User: What chemical problem does the site on this Bacteroidota type II toxin-antitoxin system VapC family toxin pose? An 85-residue minibinder is meant to cover it.

Target: MKIIIDTQIFIWTISHPERLSKNTIDLLQENDIFLSQISLMEIAIKQRIGKLPELTIEIEELIEQLIKDNFQILPIKNEHIAAYNKIPLFEYHRDPFDRLLIATSFSEKIPLISSDKNLELYKDLVEIISN

Starting binder: GWVELSVALIKKRSKSESGLKTTRTRAFRYYFRNPEGESATLDITITIEKVNGKVTSVTVEVEASAPLDVDVEEIVRKLVKVLLQ

Predicted starting complex, target first:
Amino acid sequence: MKIIIDTQIFIWTISHPERLSKNTIDLLQENDIFLSQISLMEIAIKQRIGKLPELTIEIEELIEQLIKDNFQILPIKNEHIAAYNKIPLFEYHRDPFDRLLIATSFSEKIPLISSDKNLELYKDLVEIISN
Amino acid sequence: GWVELSVALIKKRSKSESGLKTTRTRAFRYYFRNPEGESATLDITITIEKVNGKVTSVTVEVEASAPLDVDVEEIVRKLVKVLLQ
């Protein structure tokens, strides 16, 4: 099946797979895995501001590695952006990257793997697979 | 020395034998680069066999494409720990 992973799950997949659960490792190995371009942008921003010291690979090289490892890069589409305003805005969850990932999962009808408990707020709209 | 760039989880299908015995294999490829700009890989394959839901075998196969100066034992230990939870 097709699965979208959030940014943190992707970072752990390519740097610290021992932080993934056994079930997440199995899902990543057995399914078609999509990484949104918004996650690549989030990584680039965090690397630039020094908030991602555990991942020092340059973005251009990371993209080449993703393709080599059979990850599918999901471009940001107009439908994902349009869906952003259709998902509820919760007082304690306003991160635009996380919300666009939820909007992407919602519009594509593809499950999202996450370790972030805050994304469970959206479980009535999207299938959230917990790490 | 050698610096880790990234890890790939190698795509594999789970395979189960008779109903009392199961076998699962998971494969990881670590990519490294040295200061001279050379690249190397470390392939770790972990096979876990269970009979009646209890672990009866853990096999670890390790193959490096170059003489790596990394702590392979620690890498393997961390991976096995998560896979046995």

Expert: The largely helical surface mixes hydrophobic side chains with charged and polar ones, so a binder must bury the former without stranding the latter. All structures and binding outcomes here are computed, not measured.

User: The starting binder is the first template. Its V7 makes a backbone hydrogen bond with target I14 and packs against I14, S15 and P17. What does V7F do to binding?

Expert: It weakens predicted binding. No reliable pose emerges, perhaps because the ring is too bulky here.

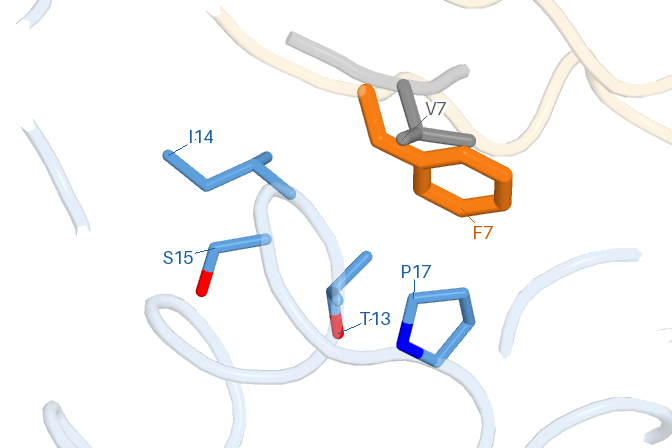
V7F by target I14, S15 and P17, with the old side chain gray, the new orange and target residues blue. Each close-up shows one of several predicted models, with close polar atoms joined by dashes; the text counts only contacts that most of the models share.

User: What are V7L, L9F and I10L together likely to do? Besides V7's contacts, L9 touches target T13, I25, L28 and Q29, and I10's backbone bonds to Q29.

Expert: Likely diminish binding. F9 additionally reaches target P17 and L20, but L7 loses S15, and binder K12 loses its backbone bond to Q29. Larger residues may shift the fit, though no mutation is isolated.

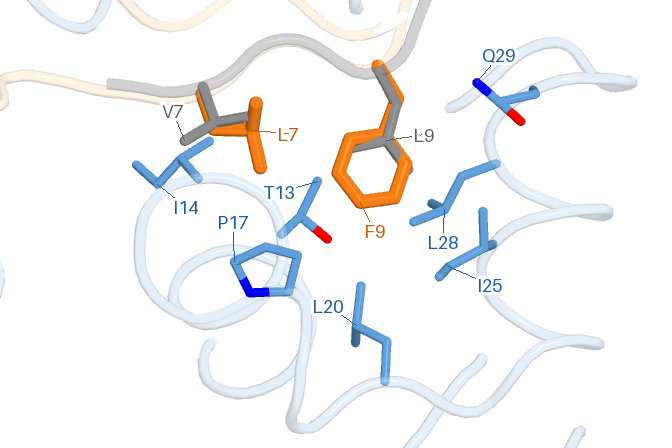
L9F and V7L near target I14, P17, I25 and L28.

User: Helical L79 rests on target P17. How should L79K rank against the template?

Expert: Far below, with no dependable pose predicted. A charge probably suits proline's nonpolar ring poorly.

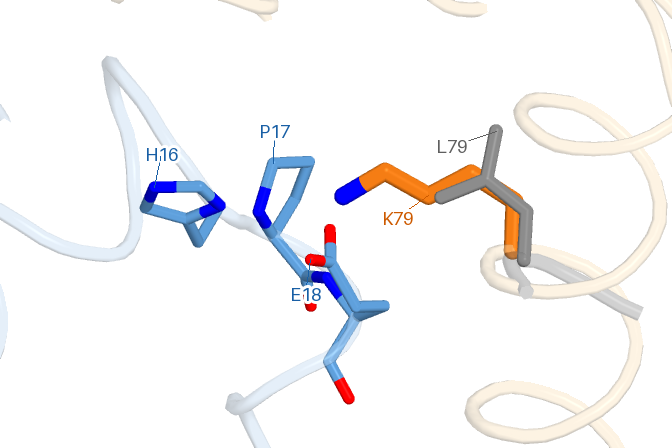
L79K, laid onto the earlier pose, by target P17.

User: R33 forms a salt bridge with target E61. Is R33L tolerated without losing affinity?

Expert: No, predicted affinity drops. Leucine finds no stable partner, suggesting the charge pair matters.

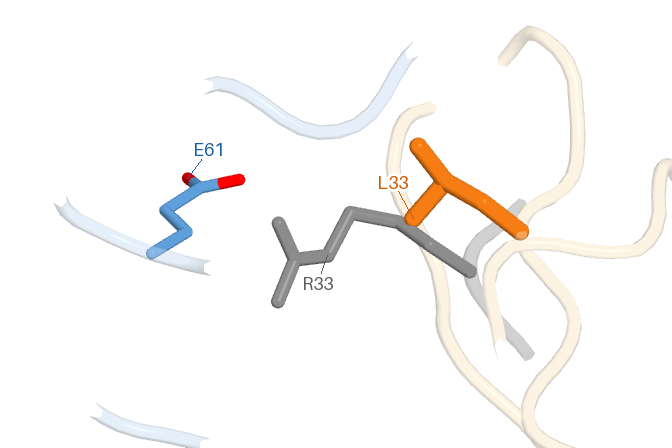
R33L by target E61.

User: A8 touches target D69, Y30 grazes P17, and Y31 packs and hydrogen-bonds with Q65. Would A8K, Y30W and Y31F together bind better or worse?

Expert: Much worse, by prediction. Without a trustworthy pose, contacts cannot say which mutation is responsible.

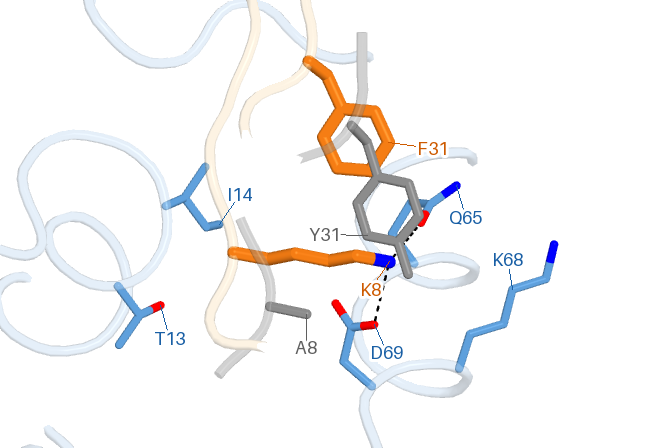
A8K and Y31F near target Q65 and D69.

User: Binder R26 lies against target K22 and Q29 and forms a salt bridge with D26. What does R26Y do?

Expert: It greatly strengthens predicted binding, and this mutant becomes the template. Tyrosine hydrogen-bonds to target K22 and D26 and packs on I25 and Q29. It plausibly wins by covering nonpolar surface while serving both charges. Binder S6 and S14 gain hydrogen bonds to Q65 and Q29 respectively, though several backbone bonds to Q29 disappear.

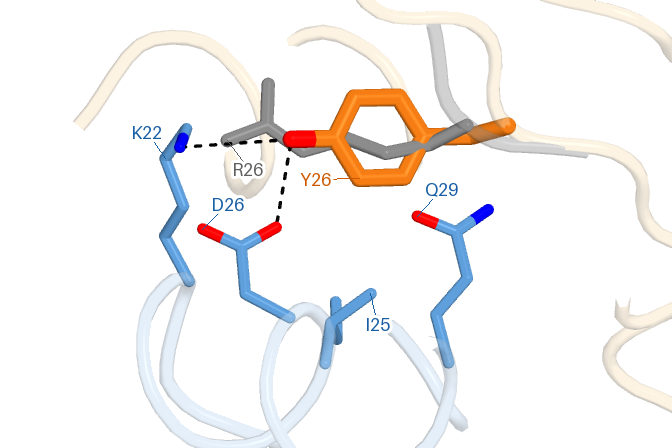
R26Y among target K22, I25, D26 and Q29.

User: Helical K78 leans on target E18. What's K78I likely to do?

Expert: Likely reduce binding. Isoleucine still touches E18, so contacts don't explain it; lysine's charge may suit that acidic neighbor.

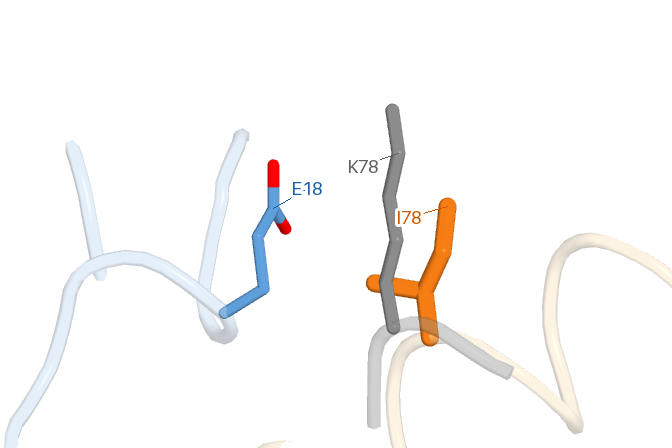
K78I beside target E18.

User: Loop residue S14 packs and hydrogen-bonds with target Q29. Where should S14E rank?

Expert: About level in the predictions, so the template stays. Glutamate makes no lasting contact, suggesting serine's bond is dispensable.

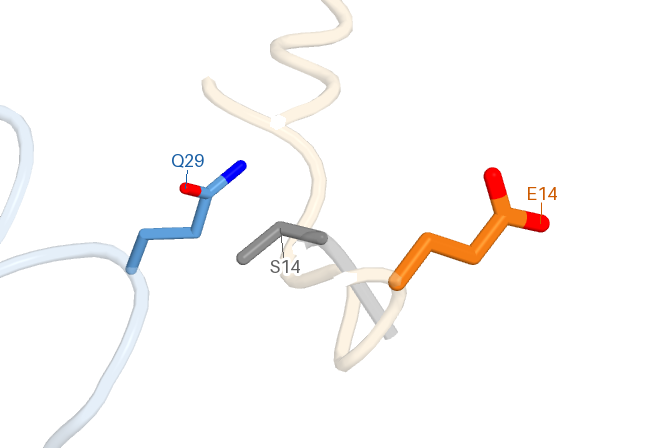
S14E by target Q29.

User: Are V7T, R24K and L83F tolerated together? V7 sits on target I14, S15 and P17; R24 pairs with D26 and E30 and hydrogen-bonds to Q29; L83 touches I25.

Expert: No, modelled affinity falls. T7 loses S15 but gains a backbone bond to Q65, K24 keeps both salt bridges without the Q29 bond, and F83 adds K22. A polar residue at 7 or weaker links to Q29 could be responsible.

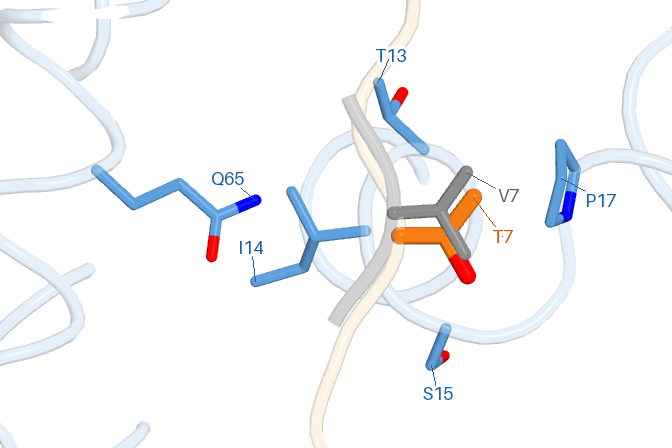
V7T by target I14, S15, P17 and Q65.

User: S6 bonds to target Q65, Y26 spans K22, I25, D26 and Q29, and R33 pairs with E61. Better or worse after S6T, Y26A and R33I?

Expert: Far worse, computationally. T6 touches I57 instead, A26 only brushes I25 and Q29, and I33 loses E61. The earlier single mutants suggest that both the lost ring and the lost charge contribute.

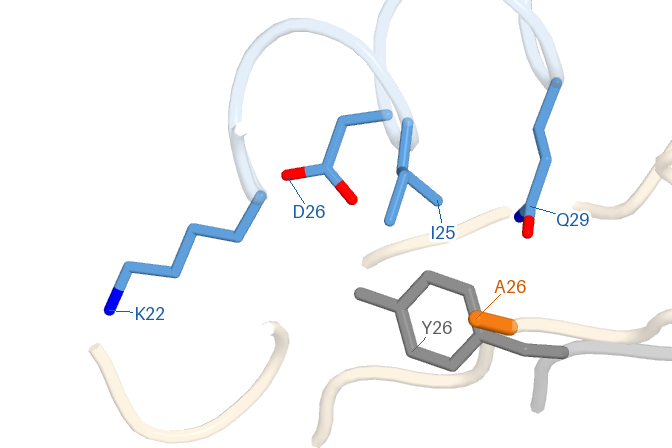
Y26A facing target K22, I25, D26 and Q29.

User: What do E4L, S6F and I10L do together? E4 skims target S15 and T56, S6 bonds to Q65, and I10 hardly reaches Q29.

Expert: They strengthen predicted binding, giving a new template. On the first strand, L4 packs against S15 and its backbone bonds to T56, while F6 nestles among I14, L62, Q65 and L66. L10 remains marginal. Covering that hydrophobic patch is a plausible cause, but the mutations share the credit.

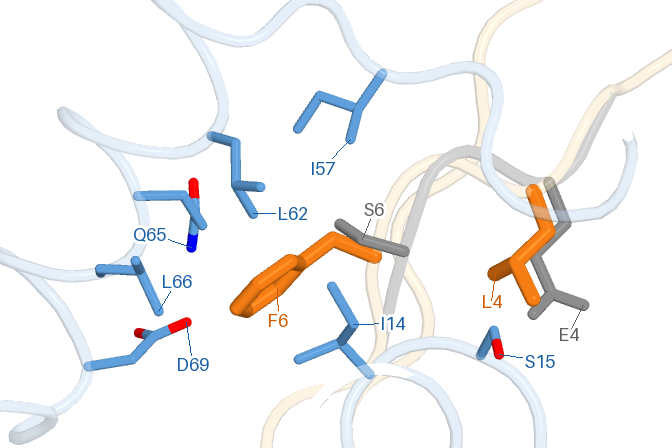
S6F and E4L near target I14, S15, L62, Q65 and L66.

User: A8 now only grazes target D69. What's A8G likely to do?

Expert: Likely nothing, and it isn't kept. Glycine grazes D69 too, so the methyl group seems to add little.

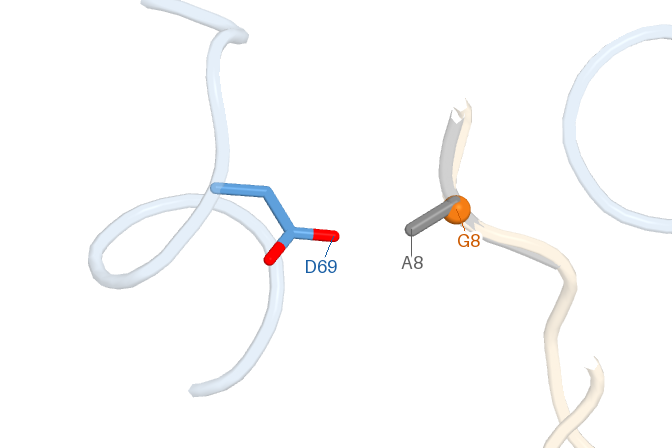
A8G by target D69.

User: F6 covers that patch, K11 bonds to target N31's backbone, and K78 touches E18. How should F6Q, K11R and K78E together rank?

Expert: Far below the template in predicted binding. Q6 touches I57 and Q65 but abandons I14, L62 and L66, while E78 puts an acid against E18. Either could outweigh R11's added contacts with L28's backbone and N70.

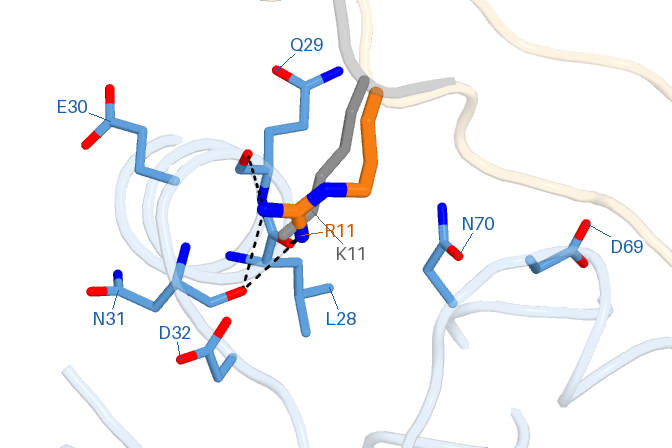
K11R near target L28, N31 and N70.

User: Is F6M alone tolerated, given F6's contacts with target I14, L62, Q65 and L66?

Expert: Yes, with predicted affinity about unchanged; the template keeps F6. Methionine trades L66 for I57 and holds the rest, so hydrophobic bulk apparently matters more than aromaticity.

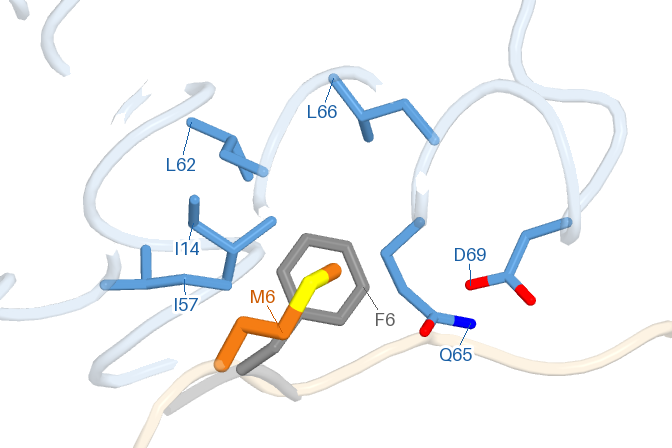
F6M among target I14, I57, L62, Q65 and L66.

User: K11 bonds to target N31, Y26 links K22 and D26 over I25 and Q29, and Y31 now scarcely meets Q65 and D69. Better or worse with K11Y, Y26R and Y31L?

Expert: Worse, the predictions say. Y11 swaps the N31 bond for packing on Q29, and L31 stays peripheral. R26 regains its salt bridge but loses I25 and Q29, consistent with the earlier preference for tyrosine, though not isolated here.

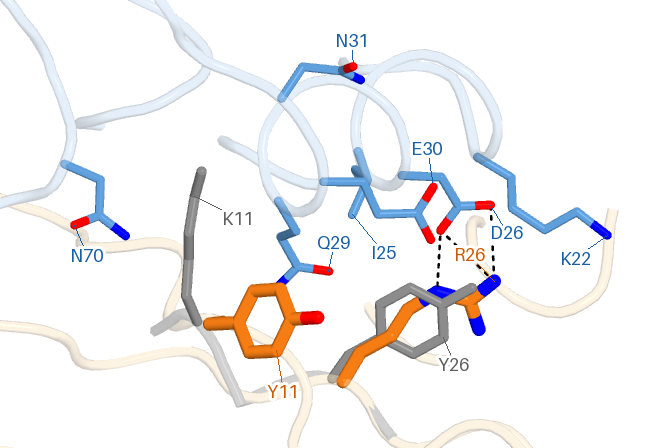
Y26R and K11Y near target K22, D26, Q29 and N31.

User: Helical L83 packs against target I25. What does L83Q do?

Expert: It weakens computed binding. Glutamine only skims K22 and I25, and binder V82 also loses I25, probably leaving that hydrophobic side chain less covered.

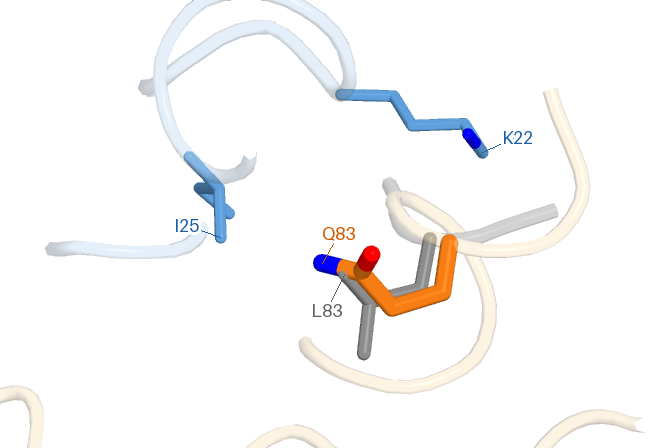
L83Q by target K22 and I25.

User: Which design is best overall?

Expert: The template carrying E4L, S6F, I10L and R26Y, predicted to bind far better than the start, with a confidently modelled interface.

Final binder: GWVLLFVALLKKRSKSESGLKTTRTYAFRYYFRNPEGESATLDITITIEKVNGKVTSVTVEVEASAPLDVDVEEIVRKLVKVLLQ

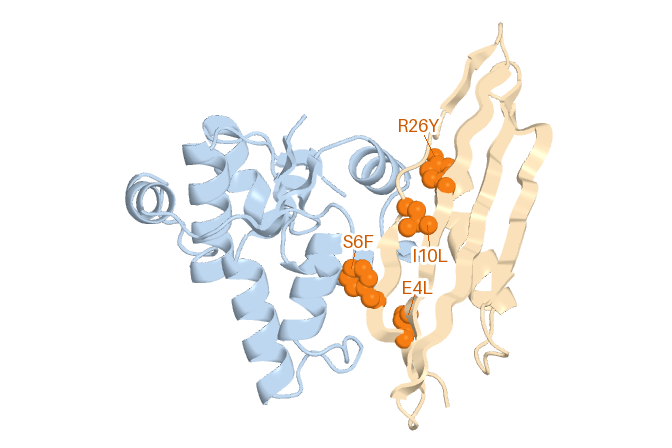
The final complex, target pale blue and binder pale orange, with side chains that differ from the start as orange spheres.

User: What does this target want from a binder?

Expert: The predictions favor hydrophobic cover with well-placed polar partners. On the binder's first strand, that means phenylalanine or methionine at 6 against target I14 and L62, and compact valine at 7, backbone-bonded to I14. L4 and L9 flank them, though neither is tested alone. On the helix, leucines at 79 and 83 cover target P17 and I25.

The clearest gain is tyrosine at 26, meeting target K22, I25, D26 and Q29. The favored designs also keep positive residues facing target acids: R33 at E61, K78 at E18 and, less certainly, R24 at D26 and E30. Binder positions 8 and 14 tolerate the single mutations tried.

The predictions argue against a bulky ring at 7, charged or polar replacements at 79 and 83, aliphatic ones at 33 and 78, and giving up Y26.